Scientist: The target is a glycosyl hydrolase 115 C-terminal domain-containing protein from Clostridiaceae, possibly just one domain of it.

Target sequence: MDVAIKFPICNIIACEDIAINSEQKMYICNPFTGSSGKIMKRFFTYTVIQGIPNGEQIFKIQLLDSGNKLVKQTDETKVKVEENLIRAKTQWTNIMFQQSGEHSLRVLLKCNNFFEVIGSSNLYIK

Starting nanobody: QVQLVETGGGLVQPGGSLRLSCTASGFAVSSYSMTWYRQAPGKQRELVAVISRFDGSTNYTDSVRGRFTISRDNTKNMVYLQMNSLKPEDTAVYYCNVFLNTSWGQGTQVTVSS

Predicted complex (target, then binder):
């Protein structure tokens, strides 16, 4: 039996923009953990998943309200994983929040016909 | 030292039941999403059931939904698979693991035969 558990490390951060310069360097512009308003016309999330198996992987991201009800989710994203790493930029548009409080962004990975949460981040809505 | 030991397999007639147990040591089963996989002869290993570390919710592959139940006992550091209404197509070696972990134990053989 191996002495180590291998489980992916998943980080997701919300931000106002993601820019990529001519040298393929990525800039996370104005990251945030909340909003003072209940309407967000456009924002981005940047997702990094480390230690994920190589090959075709499918993931999605869910935004849940303070009562754990779905506000919005992304379409399924197919990625051909190399070097055990996913880096993904996701655009969110026209998000209207029905409730204040602690919301969550959840990253879900498909395994067979399941989606399993592999990471999350909080987003507070005033 | 991390170990996962599967027990409870055996020979059973169609329509019967078995309860598989997984004893974990070296980590807490509550800290990870725990899974049962199975591998039938000549087939790839497939995920059967999962119990989430985030909220304790469970999910199942379609062929076992309604017949199998995954559960855990955090006090005993064990994971279970209750298998009811067994069918010959459930014949396989069953493995317990942490979700996406690549190291496998010996598994436990379940054989459903008339």

How does the binder sit, numbering each chain sequentially?

Colleague: All structures and binding effects here are computed, not measured. The binder's Val2, Phe27, Tyr32 and Val98 gather around target Ile5, in the N-terminal loop. Its Leu47, Val50, Phe54 and Asn59 cover target residues between Cys111 and Gly119, and its Ser33 hydrogen-bonds to target Glu116. CDR3 bridges the two regions.

Scientist: The first round is Tyr32→Leu/Ser33→Lys, in CDR1. What happens?

Colleague: Tyr32 lies against target Ile5 and Phe7, beside Ser33 and its bond to Glu116. The predicted effect is negative, and no reliable pose emerges. Lysine may be too long despite its complementary charge, or the aromatic ring may be missed. The starting design remains the reference, the best so far, on which each round builds.

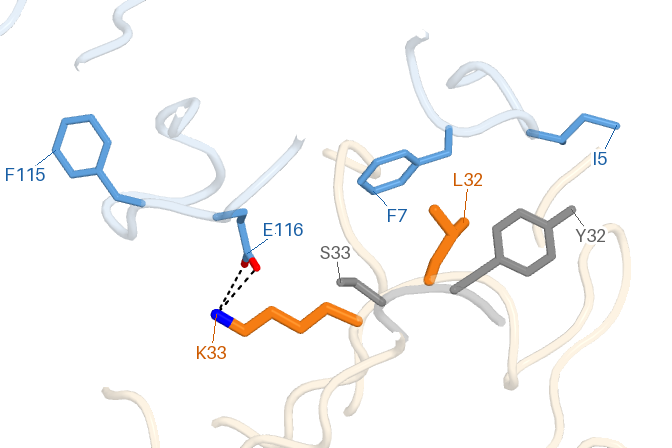
Tyr32→Leu/Ser33→Lys near target Ile5, Phe7 and Glu116, with old side chains gray, new ones orange and target residues blue. In every panel, a dashed line is a polar contact in that particular model; the text goes by what most predictions agree on, which may be fewer bonds.

Scientist: What about Leu100→Pro, in CDR3?

Colleague: Leu100 touches target Pro8 and Leu109. The modelled interface improves, making this the reference. Proline keeps both contacts and adds target Ile52 and Pro53. The pose shifts too: binder Val2 and Phe27 reach target Phe7, and binder Leu4 meets Ile5, while Val2 leaves target Val3. Proline's compact ring restricts the backbone and may shape CDR3 to fit this nonpolar patch.

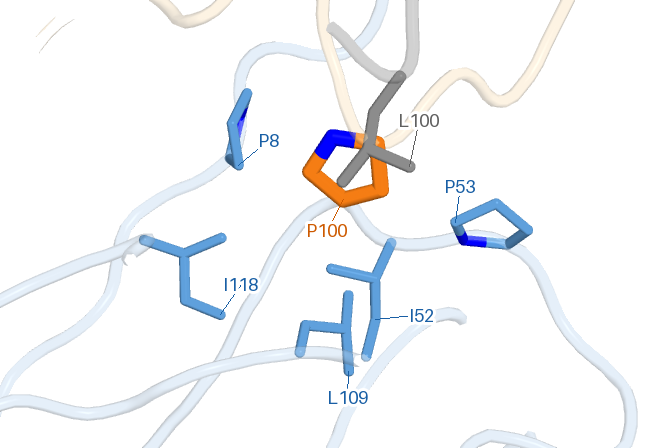
Leu100→Pro with target Pro8, Ile52, Pro53, Leu109 and Ile118.

Scientist: And Phe27→Leu, in CDR1?

Colleague: Phe27 now rests on target Phe7. The mutation is predicted to destabilize the complex, so phenylalanine stays. Leucine still reaches Phe7, but binder Val2, Leu4 and Val98 all lose target Ile5. The larger ring probably supports the surrounding hydrophobic cluster.

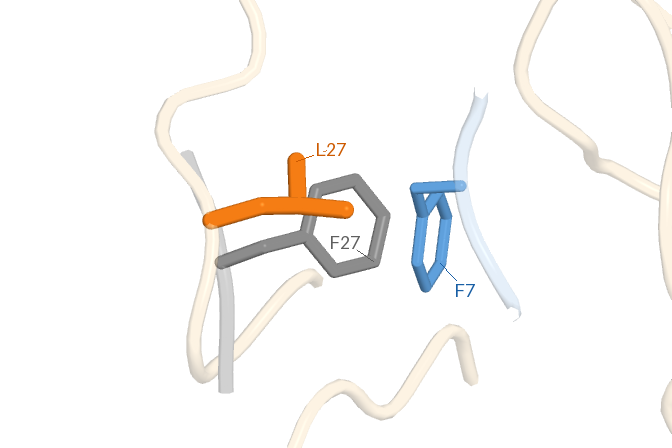
Phe27→Leu beside target Phe7.

Scientist: How does Phe99→Lys/Thr102→Leu fare?

Colleague: Both are in CDR3. Phe99 covers target Leu109, Cys111, Glu116 and Ile118, and Thr102 touches target Ile52 and Pro53. The modelled interface deteriorates sharply, leaving no dependable pose, and the pair is dropped. Burying lysine's charge among mostly nonpolar groups could be costly, though this round cannot separate the two mutations.

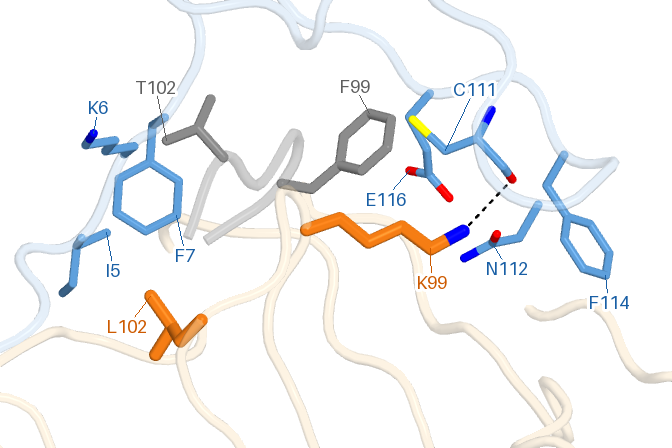
Phe99→Lys/Thr102→Leu with target residues including Phe7, Cys111, Phe114 and Glu116.

Scientist: What does Phe99→Leu do on its own?

Colleague: It replaces the same ring over target Leu109, Cys111, Glu116 and Ile118. The predicted effect is strongly negative, with the binder's placement uncertain, so Phe99 is retained. Hydrophobicity alone seems insufficient. Both leucine and lysine lack the broad, flat face that presumably fills this space.

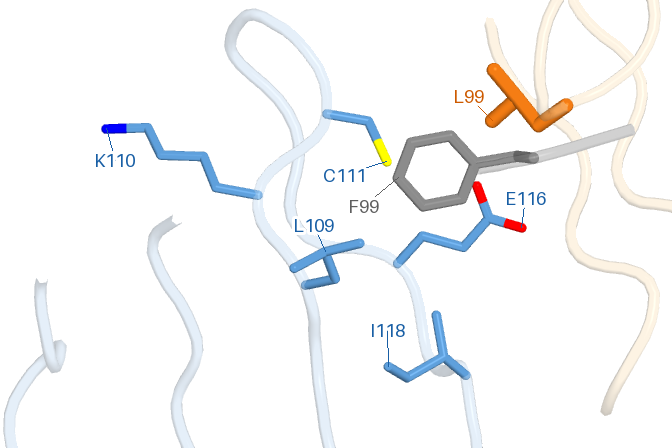
Phe99→Leu with target Leu109, Cys111, Glu116 and Ile118.

Scientist: Next is Val50→Ile, in CDR2.

Colleague: In the reference, Val50 touches only target Glu116. This mutation is predicted to stabilize the complex and is carried forward. Isoleucine keeps that contact and reaches target Phe114, which valine touched in the starting pose. One extra carbon probably closes a small gap while preserving the branched shape.

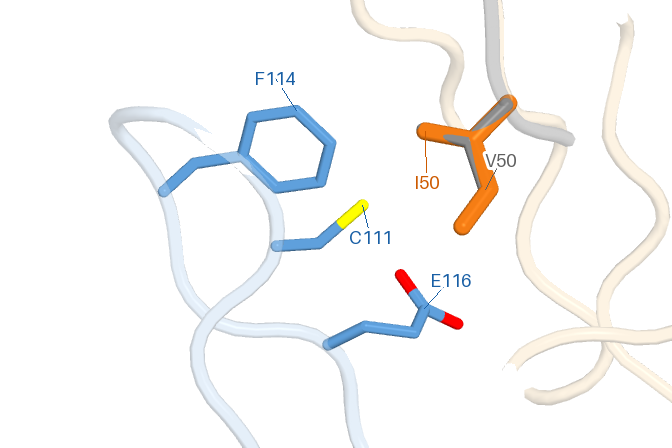
Val50→Ile with target Cys111, Phe114 and Glu116.

Scientist: And Pro100→Ile?

Colleague: Pro100 sits among target Pro8, Ile52, Pro53 and Leu109. Here the modelled interface deteriorates greatly, and proline stays. Isoleucine misses target Ile52, and binder Tyr32 loses target Pro8. Such modest contact changes hardly explain the size of the effect, so proline's backbone constraint may matter as well.

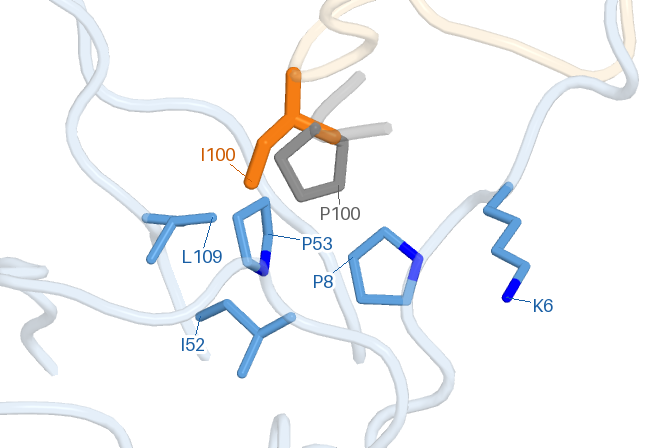
Pro100→Ile with target Pro8, Ile52, Pro53 and Leu109.

Scientist: What comes of Asn59→Ala/Asn101→Asp?

Colleague: Asn59, in CDR2, leans on target Phe114. Asn101, in CDR3, touches target Ile5 and hydrogen-bonds to the backbone of Lys6. The pair is predicted to destabilize the complex severely and is discarded, with no trustworthy pose. Alanine offers less packing surface, and aspartate cannot donate a side-chain hydrogen bond as asparagine can. Either could be responsible.

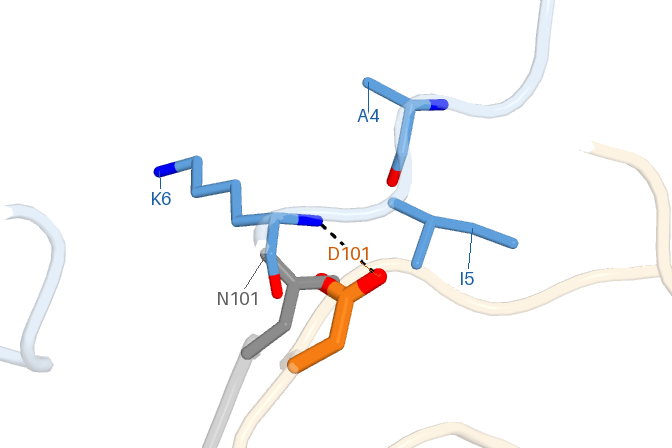
Asn101→Asp beside target Ala4, Ile5 and Lys6.

Scientist: How about Pro100→Phe?

Colleague: Again this replaces the proline touching target Pro8, Ile52, Pro53 and Leu109. The predicted effect is heavily negative, leaving the reference unchanged. Phenylalanine gains target Ile118 but loses Ile52. Binder Gln1 and Phe27 pick up target Asp2 and Ile5, respectively, while the contacts that binder Val2, Leu4 and Phe27 gained with proline disappear. Leucine, isoleucine and phenylalanine all miss target Ile52, suggesting that loop shape counts for more than hydrophobic bulk.

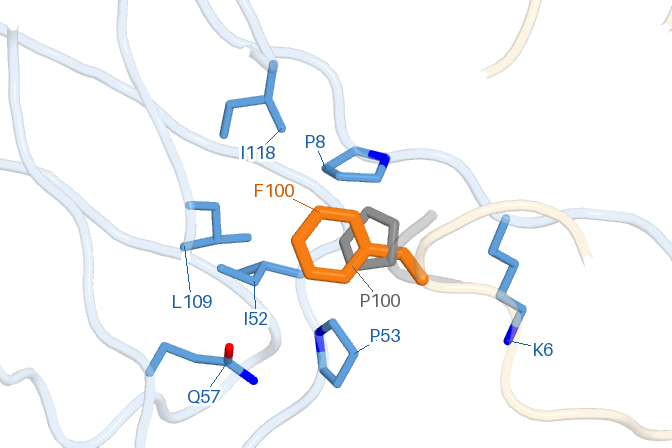
Pro100→Phe with target Pro8, Ile52, Pro53, Leu109 and Ile118.

Scientist: In CDR2, what does Arg53→Trp/Phe54→Ile do?

Colleague: Binder Arg53 hydrogen-bonds to the backbone of target Ile118, and Phe54 lies along target Val117, Ile118 and Gly119. The modelled interface improves, and both mutations enter the reference. Trp53 bonds to the Val117 backbone and covers Gly119, while Ile54 meets target Arg106 and Val117. Contact with Ile118 also passes from binder Phe99 to Pro100. Glycine leaves a strand exposed, which plausibly suits a flat ring, but neither mutation can be credited alone.

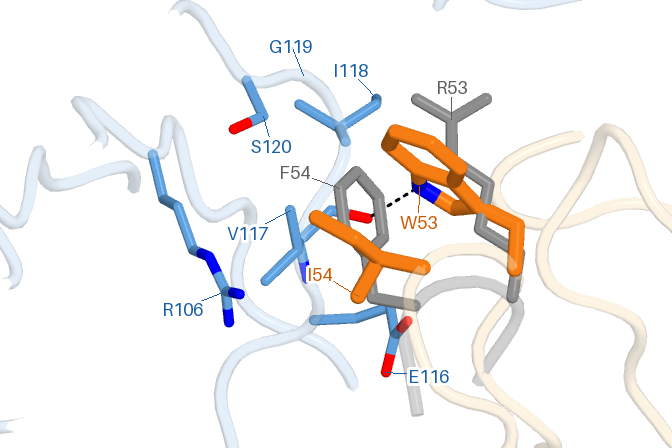
Arg53→Trp/Phe54→Ile with target Arg106, Val117, Ile118 and Gly119.

Scientist: Then comes Tyr32→Val/Ser52→Asp.

Colleague: Tyr32 contacts target Phe7 and Pro8, and binder Ser52, in CDR2, hydrogen-bonds to target Glu116. The predicted effect is markedly negative, without a credible pose, so neither is kept. Aspartate would put like charges together, and valine would remove much of the surface against the target's loop. Both could contribute.

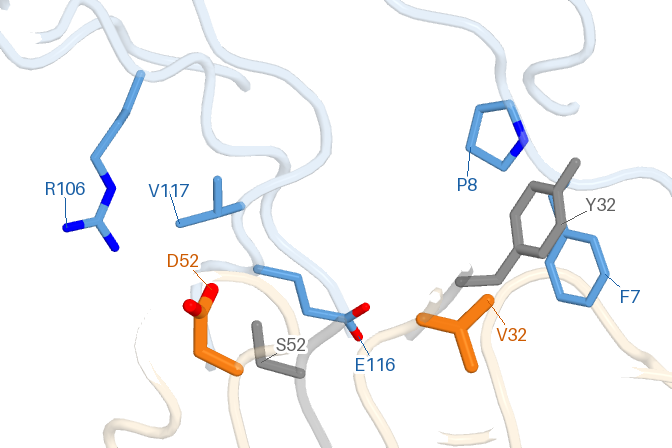
Tyr32→Val/Ser52→Asp with target Phe7, Pro8 and Glu116.

Scientist: What happens with Trp53→Tyr?

Colleague: Trp53 has its bond to the target's Val117 backbone and its contact with Gly119. The predicted effect is about neutral, and the reference keeps tryptophan. Tyrosine lies against Val117 and Ile118 without that bond, and binder Ser103 gains target Val3. Either aromatic ring seems to serve, so the hydrogen bond looks dispensable.

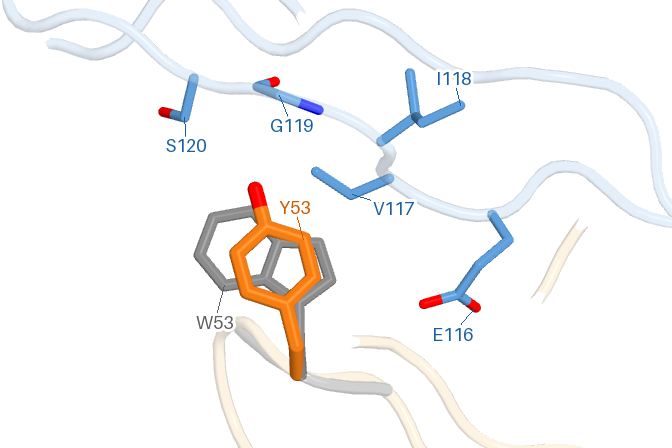
Trp53→Tyr along target Glu116 to Ser120.

Scientist: And Ser52→Tyr?

Colleague: Binder Ser52 offers its hydroxyl to target Glu116. The modelled interface deteriorates badly, no convincing pose remains, and serine stays. Tyrosine also has a hydroxyl, but carries it much farther out on a bulky ring, for which there is probably no room.

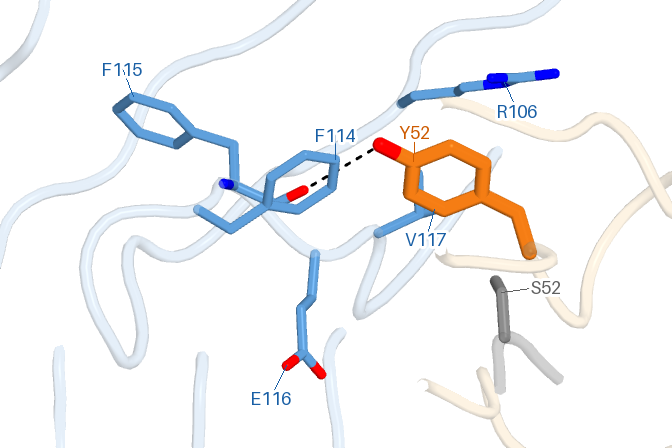
Ser52→Tyr with target Arg106, Phe114, Glu116 and Val117.

Scientist: What about Ser52→Arg?

Colleague: That exchanges the same hydrogen-bond donor to target Glu116 for a long, positively charged one. It is predicted to destabilize the complex greatly, with no well-defined pose, and is set aside. A salt bridge needs suitable geometry as well as opposite charges. Taken with aspartate and tyrosine, this suggests a tight site suited to a small, neutral donor.

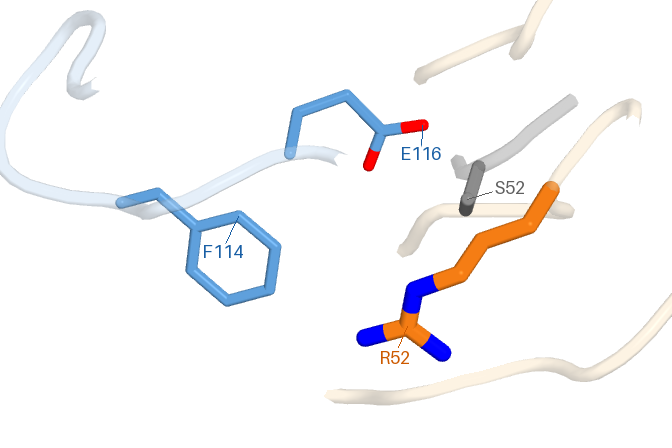
Ser52→Arg near target Phe114 and Glu116.

Scientist: How does Asn59→Trp/Asn101→Tyr turn out?

Colleague: Asn59 adjoins target Phe114, while Asn101 meets target Ile5 and the Lys6 backbone. The predicted effect is strongly negative and the pose unresolved, so both asparagines remain. Large rings may crowd these sites. Both paired mutations at these positions also remove the amide that bonds to Lys6, a possible shared cause, but neither position is tested alone.

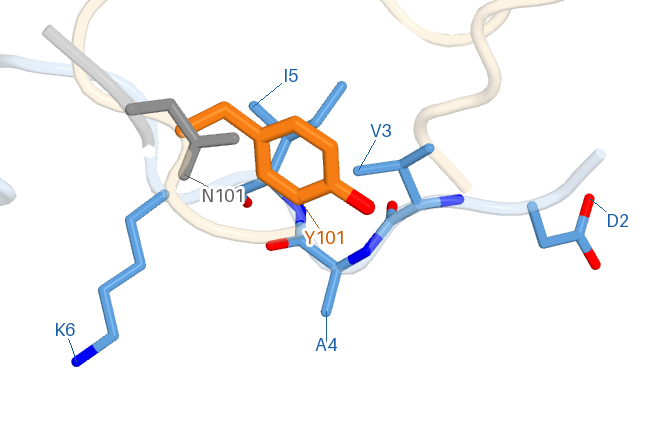
Asn101→Tyr, laid onto the earlier design's pose, beside target Asp2 to Lys6.

Scientist: And Ser103→Val, in CDR3?

Colleague: Ser103 hydrogen-bonds to the backbone of target Ala4. The modelled interface is about as good as before, and the reference stands. Valine trades that bond for contact with target Val3, and binder Gln106 loses target Met1. The new packing may offset the losses, or this edge may contribute little.

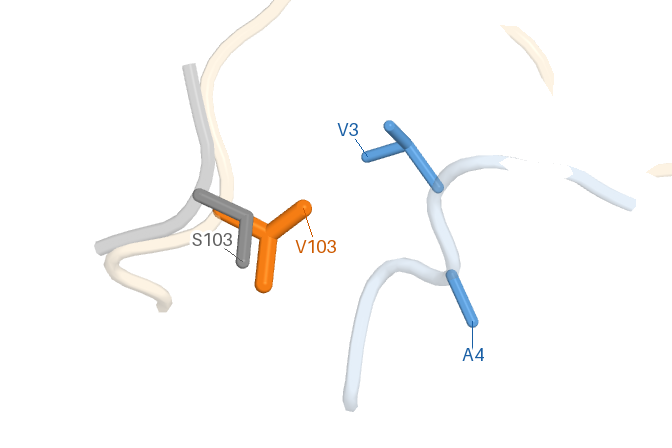
Ser103→Val beside target Val3 and Ala4.

Scientist: Which design is best overall?

Colleague: The one carrying Val50→Ile/Arg53→Trp/Phe54→Ile/Leu100→Pro. Its predicted effect relative to the start is strongly positive, and its interface is modelled with confidence.

Final nanobody: QVQLVETGGGLVQPGGSLRLSCTASGFAVSSYSMTWYRQAPGKQRELVAIISWIDGSTNYTDSVRGRFTISRDNTKNMVYLQMNSLKPEDTAVYYCNVFPNTSWGQGTQVTVSS

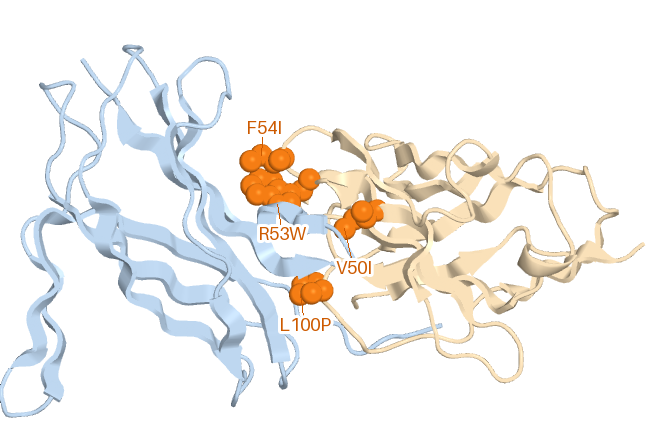
The final complex, with the target pale blue, the binder pale orange and side chains that differ from the start as orange spheres.

Scientist: So what does this target want from a binder?

Colleague: The predictions favor a closely fitted, largely hydrophobic surface with a few well-placed hydrogen bonds. In CDR3, they favor aromatic Phe99 over target Leu109, Cys111 and Glu116, and compact Pro100 among target Pro8, Ile52 and Pro53. Binder Phe27 suits target Phe7, and binder Ile50 reaches Phe114. Target Glu116 appears to prefer a small hydroxyl, as on binder Ser52. Along the strand beyond it, tryptophan or tyrosine serves at binder position 53, paired with Ile54.

Binder Tyr32, Ser33, Asn59, Asn101 and Thr102 are sensible to keep, though the evidence comes only from paired mutations, while position 103 accepts serine or valine. The predictions argue against shrinking the rings at binder positions 27 and 99, replacing Pro100 with a larger hydrophobic residue, or bringing bulk or charge to binder position 52, even a charge opposite to that of target Glu116.